A tyrosine on a β-strand, offering both an aromatic ring and a hydroxyl group, is the most distinctive residue of this binding site. A leucine and an isoleucine lie nearby, along with several glutamates and arginines. The target is a two-component transcriptional regulator of the LytTR family from Bacteroidota, and the binder is a helical minibinder of 85 residues.

Target sequence: MLKCLIVDDDLMARTAMENLCKRAENLEIAASFASAEEALQFLNNDRVDLIFLDVEMPGLSGIELMDRLSSFPHIIITSARTEYAYEAFEYQVVDYLKKPITFLRFQRAMEKVLDAERRIQKYKEEAKDVYIREEGKLVRISLDDILFFENLGDYVTIRTANGKRHIIHGTMKGIDSKMKDPRFVKVHRSYIINLDKIKDIEENTLVIAETVIPISRSHKQGLLNRLNFL

Starting binder sequence: SPTLADVLEELVEEAPEVREELREALRLMRRVEARMRRNGQPDGGTPEARRKHFRVLVLIQAIKDGENVRANIAEAIATLRQLLQ

Modelled complex:
């Protein structure tokens, strides 16, 4: 489900775009604005996946809006004119839609957005690092260095190979859902482990470094299915 | 949902040799958690209080791992008392 923003000073154009978005299955309208200034204020506190952006607005233009973004949502430009298409490619927008926008043309633009989104998700699944918020700071951790995650009440401890412990606010369920790399497997309500770091496995426990980690009955088959047996 | 006080309560049952020290840490932790809920500031609100709260997290994890248990409990108690001042 992608969240989108619609930015267009023309009420009829904004309404037409809203109606097109409502017909899309994987799209939710987060907000709709008549000006770039309002859109920037919204984006200071909220994030969206996609912006449908009119480039020809009074005051701050759509081009100027793109220059001021602190995030990188997908952008589809809309315009009554075609002469802005070349400039749009300089900003690496996903598509350029000439008004009036047909549903067929809208669908083709959305296919490009979904393709781009799939490529981003594949890149994140192949990432070598994650960022955590620890003590108010954004800290980078290599996935190769992570031994396991351990529950600590309403916090999670990350044990790394260099002996450091990183502690973040969160839940084991939240970590399990966000970790895209298949090397990380939940083996107990309190433990998510790195498969590459297992030293040995007994009936109901495994060892990583010098730590003995329990394997719950409900997670045992899922763990065994991930192993390469000879 | 589990809290840090719940973690300490489990440790009290698992480590009888330091039970009384852990019970004191648990008592203080409950008071800190209750005050943070009342004030709506789960990390203490100020940079100094945030640092002390994070220090307690580190100490509880180290105690759980069996590292320098008596010394780390003593430091956790001292840090929790500072948070309550």
């Amino acid at each position: 489900m992608l969240k989108c923003l619609i930015v267009d000073d023309d009420l009829m154009a904004r309404t037409a775009m809203e109606n097109l978005c409502k017909r899309a299955e994987n799209l939710e309208i987060a907000a709709s604005f008549a000006s770039a200034e309002e859109a920037l204020q919204f984006l200071n506190n909220d994030r969206v996946d996609l912006i449908f952006l009119d480039v020809e607005m009074p005051g701050l233009s759509g081009i100027e809006l793109m220059d001021r973004l602190s995030s990188f949502p997908h952008i589809i430009i809309t315009s009554a004119r075609t002469e802005y298409a070349y400039e749009a490619f300089e900003y690496q927008v996903v598509d350029y839609l000439k008004k009036p926008i047909t549903f067929l043309r809208f669908q083709r633009a959305m296919e490009k957005v979904l393709d781009a989104e799939r490529r981003i998700q594949k890149y994140k699944e192949e990432a070598k690092d994650v960022y955590i918020r620890e003590e108010g700071k954004l800290v980078r951790i290599s996935l190769d260095d992570i031994l396991f995650f351990e529950n600590l009440g309403d916090y999670v401890t990350i044990r790394t190979a260099n002996g450091k412990r990183h502690i973040i606010h969160g839940t084991m369920k939240g970590i399990d859902s966000k970790m895209k790399d298949p090397r990380f497997v939940k083996v107990h309500r309190s433990y998510i482990i790195n498969l590459d770091k297992i030293k040995d496995i007994e009936e109901n426990t495994l060892v990583i470094a010098e730590t003995v980690i329990p394997i719950s009955r409900s997670h045992k088959q899922g763990l065994l299915n991930r192993l390469n047996f000879l | 949902s589990p809290t840090l006080a719940d973690v300490l309560e489990e440790l009290v049952e698992e480590a009888p040799e330091v039970r009384e020290e852990l019970r004191e840490a648990l008592r203080l932790m409950r008071r800190v958690e209750a005050r943070m809920r009342r004030n709506g500031q789960p990390d203490g609100g100020t940079p100094e209080a945030r640092r002390k709260h994070f220090r307690v997290l580190v100490l509880i994890q180290a105690i759980k791992d069996g590292e320098n248990v008596r010394a780390n409990i003593a430091e956790a108690i001292a840090t929790l008392r500072q948070l309550l001042q």

All structures and binding changes here come from computer evaluation of predicted complexes, and none is measured.

Residues numbered above 100 below belong to the target, and the others to the binder. Near the binder's N-terminus, Pro2, Leu4 and Val7 cover the target from Leu152 to Tyr155. On helix 3, His53 and Leu57 meet Tyr155, Phe54 rests against Glu134 and Glu135, and Gln61 reaches Thr157. Lys64, Asp65 and Glu67 face the charged patch of Glu150, Arg159 and Arg165. Each design is built from and compared with the reference, the best design so far, which is initially the starting binder.

What does Q61M, in helix 3, do to binding?

Result: Predicted binding is greatly reduced. Gln61 hydrogen-bonds to Glu150 and Thr157 while lying against Leu152, Thr157 and Arg165. Methionine has similar reach but no amide, so the loss may reflect missing hydrogen bonds, although the variant cannot be placed reliably on the target.

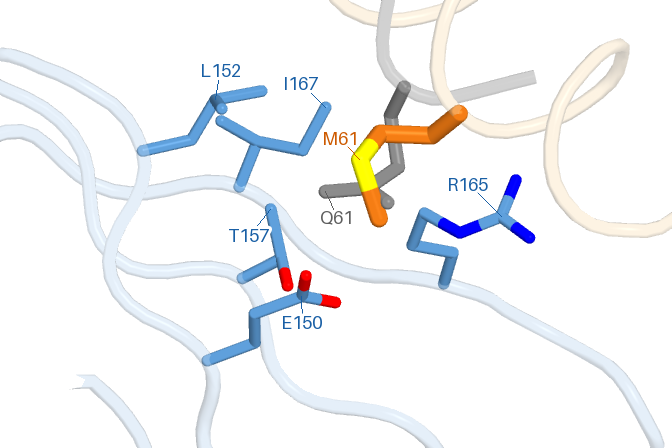
Q61M is shown with the old side chain in gray, the new one in orange, and target residues Glu150, Leu152, Thr157, Arg165 and Ile167 in blue. The close-ups each come from a single predicted structure, whose polar contacts are dashed; the text goes by what most predictions agree on, which may be fewer bonds.

How does D65S, a turn further along helix 3, fare?

Result: It is predicted to be strongly deleterious. Asp65 forms salt bridges with Arg159 and Arg165, at the price of sitting near the negative Glu150. No dependable complex emerges with serine, which suggests that attraction to the arginines outweighs that repulsion.

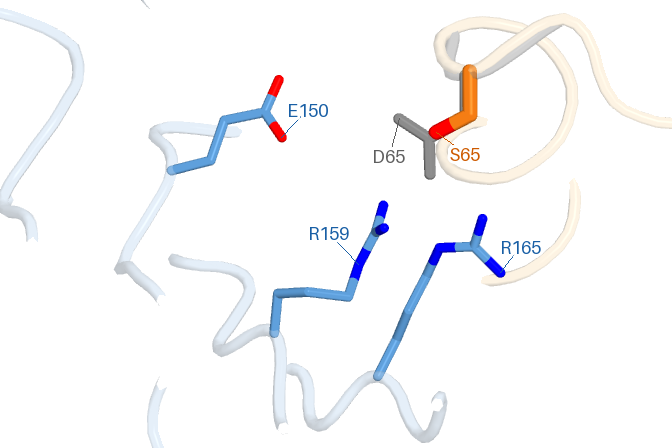
D65S is overlaid on the earlier pose beside target Glu150, Arg159 and Arg165.

What happens when L4T in helix 1 is combined with H53V in helix 3?

Result: Predicted binding is essentially unchanged, and the reference stays. Leu4 lies against Leu152 and Tyr155, whereas Thr4 hydrogen-bonds to the Leu152 backbone. Val53 gives up most of the histidine's contact with Tyr155. Elsewhere, Leu57 replaces Gln61 against Leu152, and Pro2 leaves Gly153. Gains and losses may roughly cancel.

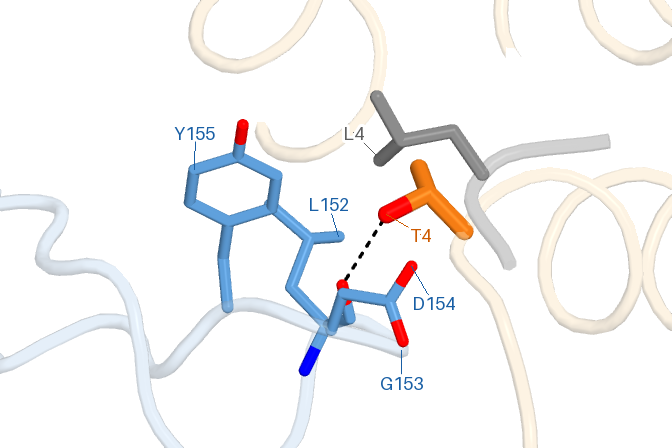
L4T is shown with target Leu152, Gly153, Asp154 and Tyr155.

What is the effect of T3Q, in the N-terminal loop, with V7T in helix 1?

Result: The pair is predicted to diminish binding sharply. Thr3 only grazes Gly153 and Asp154, while Val7 makes a nonpolar contact with Leu152. A hydroxyl in that contact could be costly, but the variant's placement is uncertain and neither substitution is tested alone.

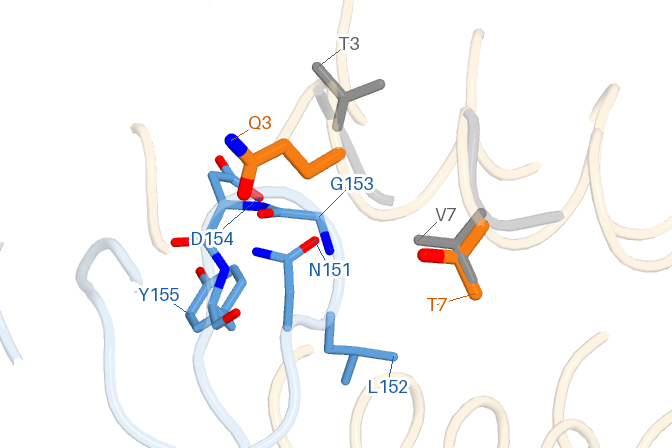
T3Q and V7T are overlaid on the earlier pose near target residues Asn151 through Tyr155.

How do F54T and D65R, both in helix 3, compare with the reference?

Result: They are computed to be highly unfavorable, and no trustworthy binding mode is found. Threonine lacks the ring that rests on Glu134 and Glu135. Arg65 puts a positive charge where aspartate pairs with Arg159 and Arg165, so repulsion plausibly contributes.

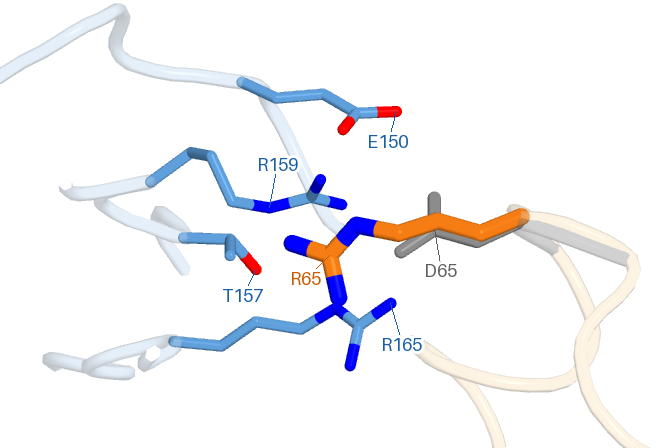
D65R is overlaid on the earlier pose with target Glu150, Thr157, Arg159 and Arg165.

What does F54H do on its own?

Result: Predicted binding is improved, and this design becomes the reference. Histidine keeps a ring against Glu134 and Glu135 and also hydrogen-bonds to them, which a phenylalanine side chain cannot do. A polar ring seems better matched to this acidic edge. Elsewhere, Val58 meets Ile167 and Leu4 gains a backbone hydrogen bond to Asp154, although Pro2 leaves Gly153 and Glu33 nears the like-charged Asp154.

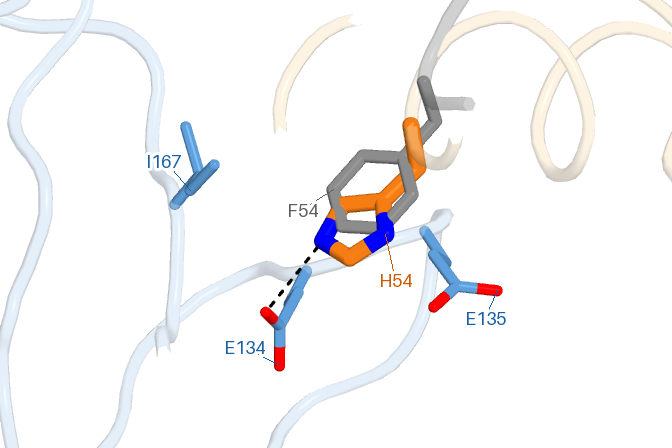
F54H is shown with target Glu134, Glu135 and Ile167.

With His54 in place, what follows from L4N in helix 1?

Result: Predicted binding is reduced. Asn4 hydrogen-bonds to the Leu152 backbone, but loses leucine's packing against Leu152 and its backbone bond to Asp154. Threonine makes the same new bond in the earlier neutral pair. Its methyl group may make it a milder replacement, though those designs also differ elsewhere.

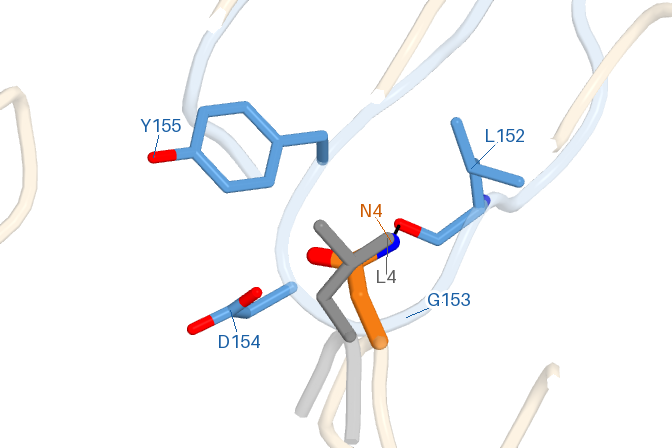
L4N is shown beside target Leu152, Gly153, Asp154 and Tyr155.

What comes of pairing L57A in helix 3 with R70E in helix 4?

Result: The pair is predicted to boost binding, and both substitutions enter the reference. Ala57 keeps leucine's contact with Tyr155 but no longer reaches Ile167. Leu4 now lies against Tyr155, and His54 gains a backbone hydrogen bond to it while letting go of Glu134. Pro2 returns to Gly153, and Glu33 moves away from Asp154. A smaller residue 57 may let its neighbors settle around the tyrosine. Position 70 has no lasting target contact in either form, but its charge reversal could also contribute.

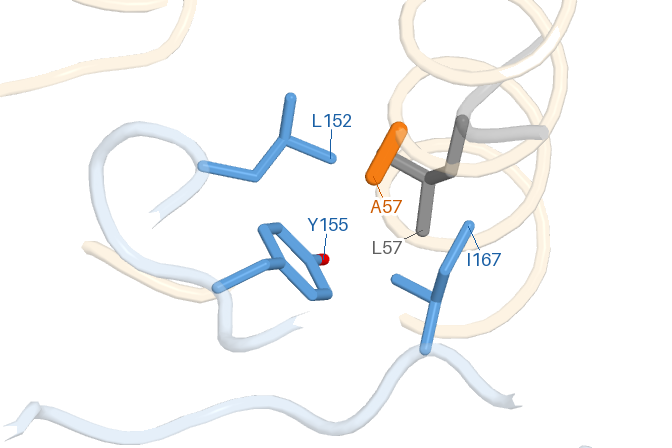
L57A is shown with target Leu152, Tyr155 and Ile167.

How does binding respond to H53F and Q61F together in helix 3?

Result: Predicted binding is severely reduced. In the reference, His53 packs against and hydrogen-bonds to Tyr155, while Gln61 bonds to Thr157 amid Leu152, Arg165 and Ile167. Phenylalanine side chains cannot supply these bonds, and a ring may crowd position 61. The modelled complex is too uncertain to confirm either explanation.

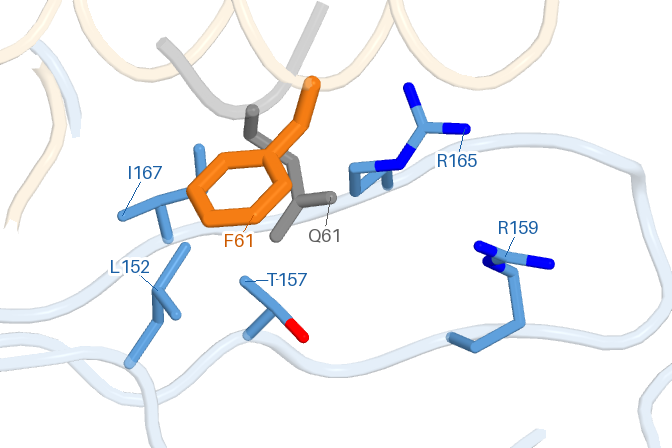
Q61F is shown among target Leu152, Thr157, Arg159, Arg165 and Ile167.

What does E17G, in a binder loop, change?

Result: It is predicted to be neutral and is not kept. Neither glutamate nor glycine engages the target consistently here, which probably explains the indifference.

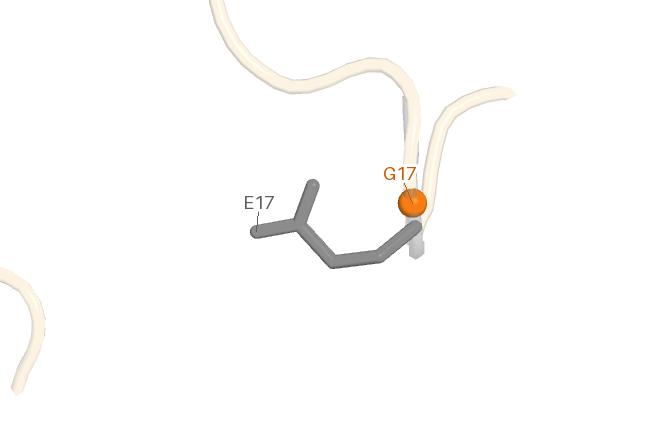
E17G is shown with no target residue close enough to draw.

How does H53R in helix 3 fare?

Result: Predicted binding is about unchanged, so His53 stays. Arginine only brushes Tyr155, losing the histidine's hydrogen bond and packing, and His54 also loses its hold on that tyrosine. The contacts do not explain why this costs so little, but the outcome echoes the neutral design containing H53V.

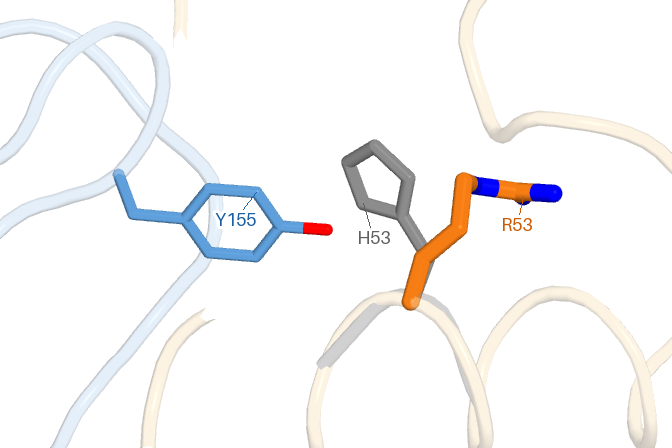
H53R is shown beside target Tyr155, with the old binder overlaid on the new pose.

What happens with H54Y and I60W, both in helix 3?

Result: The combination is computed to be very unfavorable. Tyr54 retains the histidine's contacts with Tyr155 and the Ile167 backbone, and also rests against Glu135 and Ile167. Ile60 skims Leu152, whereas Trp60 finds no stable partner. Pro2 shifts from Gly153 and Asp154 to Asn151 and Arg189, and Gln61 loses Leu152. The added bulk may disturb how the binder sits, but neither substitution can be singled out.

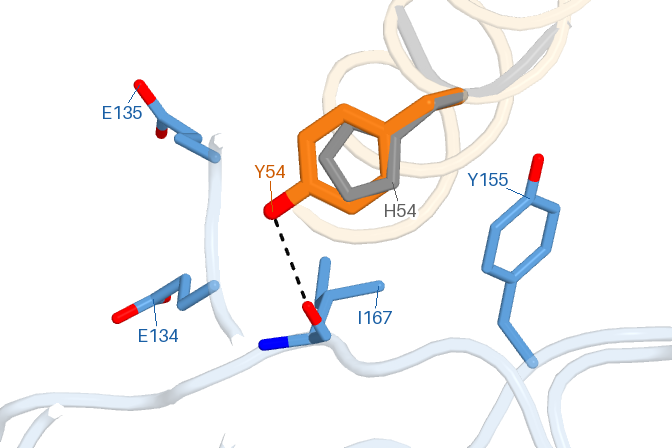
H54Y is shown with target Glu134, Glu135, Tyr155 and Ile167, with the old binder overlaid on the new pose.

What do the adjacent helix 3 substitutions Q61V and A62D do?

Result: They are predicted to diminish binding greatly. Val61 still touches Arg165 and Ile167, but loses Leu152 and Thr157, including the hydrogen bond. Asp62 forms a salt bridge with Arg165, which alanine hardly reaches, and Pro2 slips off Gly153. The new charge pair apparently cannot make up for the missing glutamine.

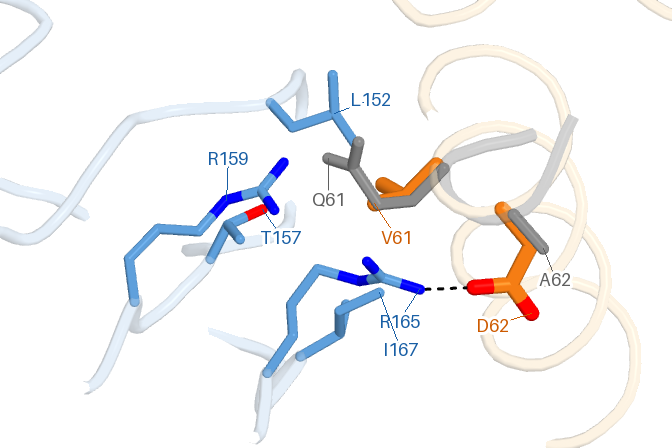
Q61V and A62D are shown near target Leu152, Thr157, Arg165 and Ile167, with the old binder overlaid on the new pose.

How do the loop substitutions P2I and E67W affect the design?

Result: They are predicted to be strongly deleterious. Ile2 still lies against Gly153 but lacks proline's main-chain hydrogen bond with Asp154. Trp67 gives up the salt bridge to Arg165 without a lasting contact in return, and Gln61 also loses its packing on that arginine. Either region could account for the loss.

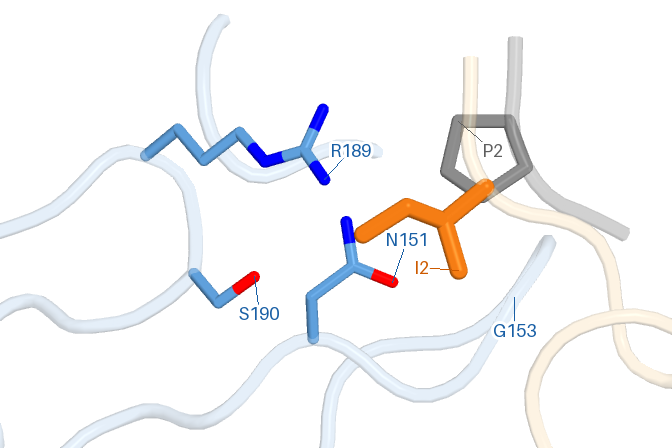
P2I is shown with target Asn151, Gly153, Arg189 and Ser190.

What about P2D with N68D, also both in loops?

Result: This pair is predicted to be beneficial and joins the reference. Asp2 loses the packing on Gly153 but preserves the main-chain bond with Asp154, and Ser1 gains a backbone hydrogen bond to Asn151. Residue 68 makes no persistent contact before or after. The gain may come from the N-terminal backbone contacts or from longer-range effects of the added negative charge.

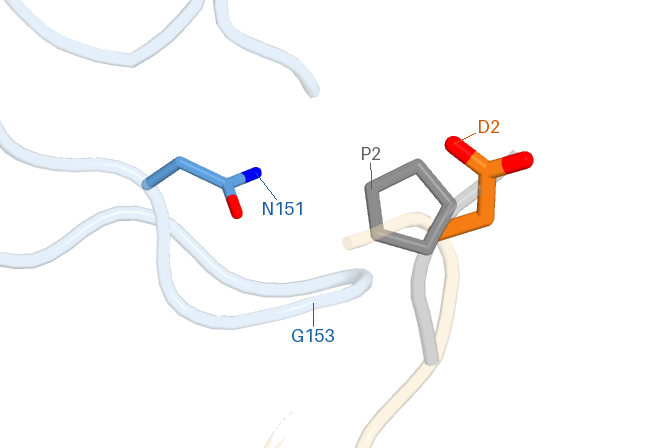
P2D is shown beside target Asn151 and Gly153.

What does L4N do in this new reference?

Result: Predicted binding is reduced again, this time by a large margin. Leu4 here lies against Leu152 and Tyr155 and makes a backbone bond to Asp154, whereas Asn4 only grazes that stretch. The bond between Asp2 and Asp154 disappears, as do His53's contacts with Tyr155. The penalty may be greater than before because more of the interface now depends on the leucine.

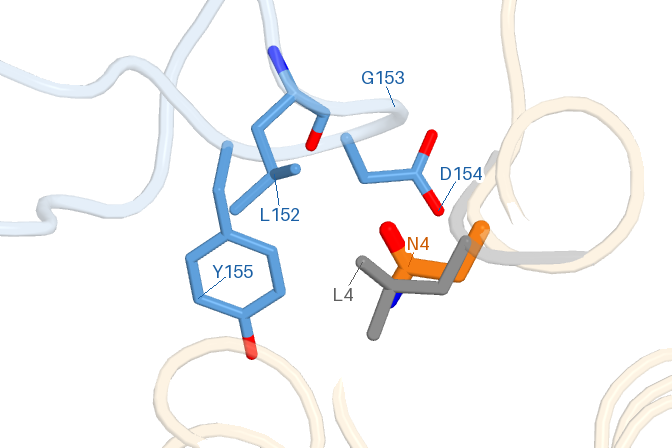
L4N is shown with target Leu152, Gly153, Asp154 and Tyr155.

What is the outcome of Q61V with D65W in helix 3?

Result: The pair is computed to be highly unfavorable, with no reliable arrangement of the complex. Valine cannot reproduce Gln61's hydrogen bond to Thr157, and tryptophan cannot form Asp65's salt bridges to Arg159 and Arg165. Both losses probably matter, since each position is also sensitive when changed alone.

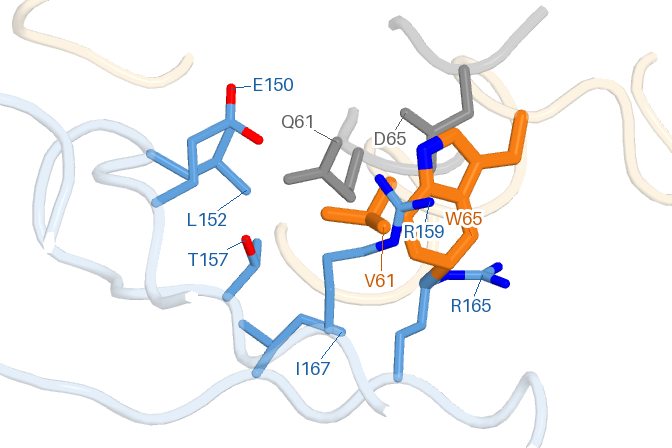
Q61V and D65W are shown with target Glu150, Leu152, Thr157, Arg159, Arg165 and Ile167.

The best design overall carries P2D, F54H, L57A, N68D and R70E. Its predicted binding is greatly improved over the start, and its interface is modelled with confidence.

Final binder sequence: SDTLADVLEELVEEAPEVREELREALRLMRRVEARMRRNGQPDGGTPEARRKHHRVAVLIQAIKDGEDVEANIAEAIATLRQLLQ

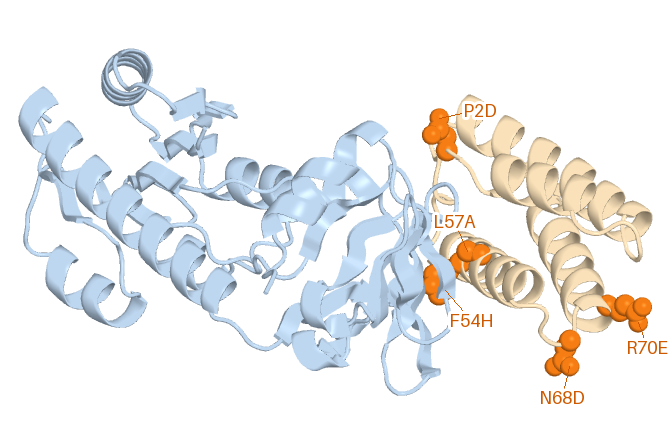
The whole final complex is shown with the target in pale blue, the binder in pale orange, and side chains that differ from the start as orange spheres.

The predictions favor a binder whose helix 3 matches the polar and charged groups on the target's strands. Glutamine suits position 61, where it bonds to Thr157 while fitting among Leu152, Arg165 and Ile167. Aspartate suits position 65, facing Arg159 and Arg165, with Lys64 pairing with Glu150 and Glu67 with Arg165. At position 54, a compact ring that can hydrogen-bond is preferred to phenylalanine, and the final histidine engages Glu135, Tyr155 and the Ile167 backbone.

Around Leu152 and Tyr155, the predictions favor nonpolar contacts from Leu4, Val7 and a small residue 57, with Val58 against Ile167 and the N-terminal backbone bonded to Asn151 and Asp154. Ala57 and the acidic residues at 2, 68 and 70 are supported only as members of pairs, while positions 17 and 53 appear more tolerant. The predictions argue against replacing Gln61, removing the negative charge at 65, or putting asparagine at 4. On the evidence of paired substitutions only, they also discourage a polar residue at 7, extra bulk at 54 and 60, and tryptophan at 67.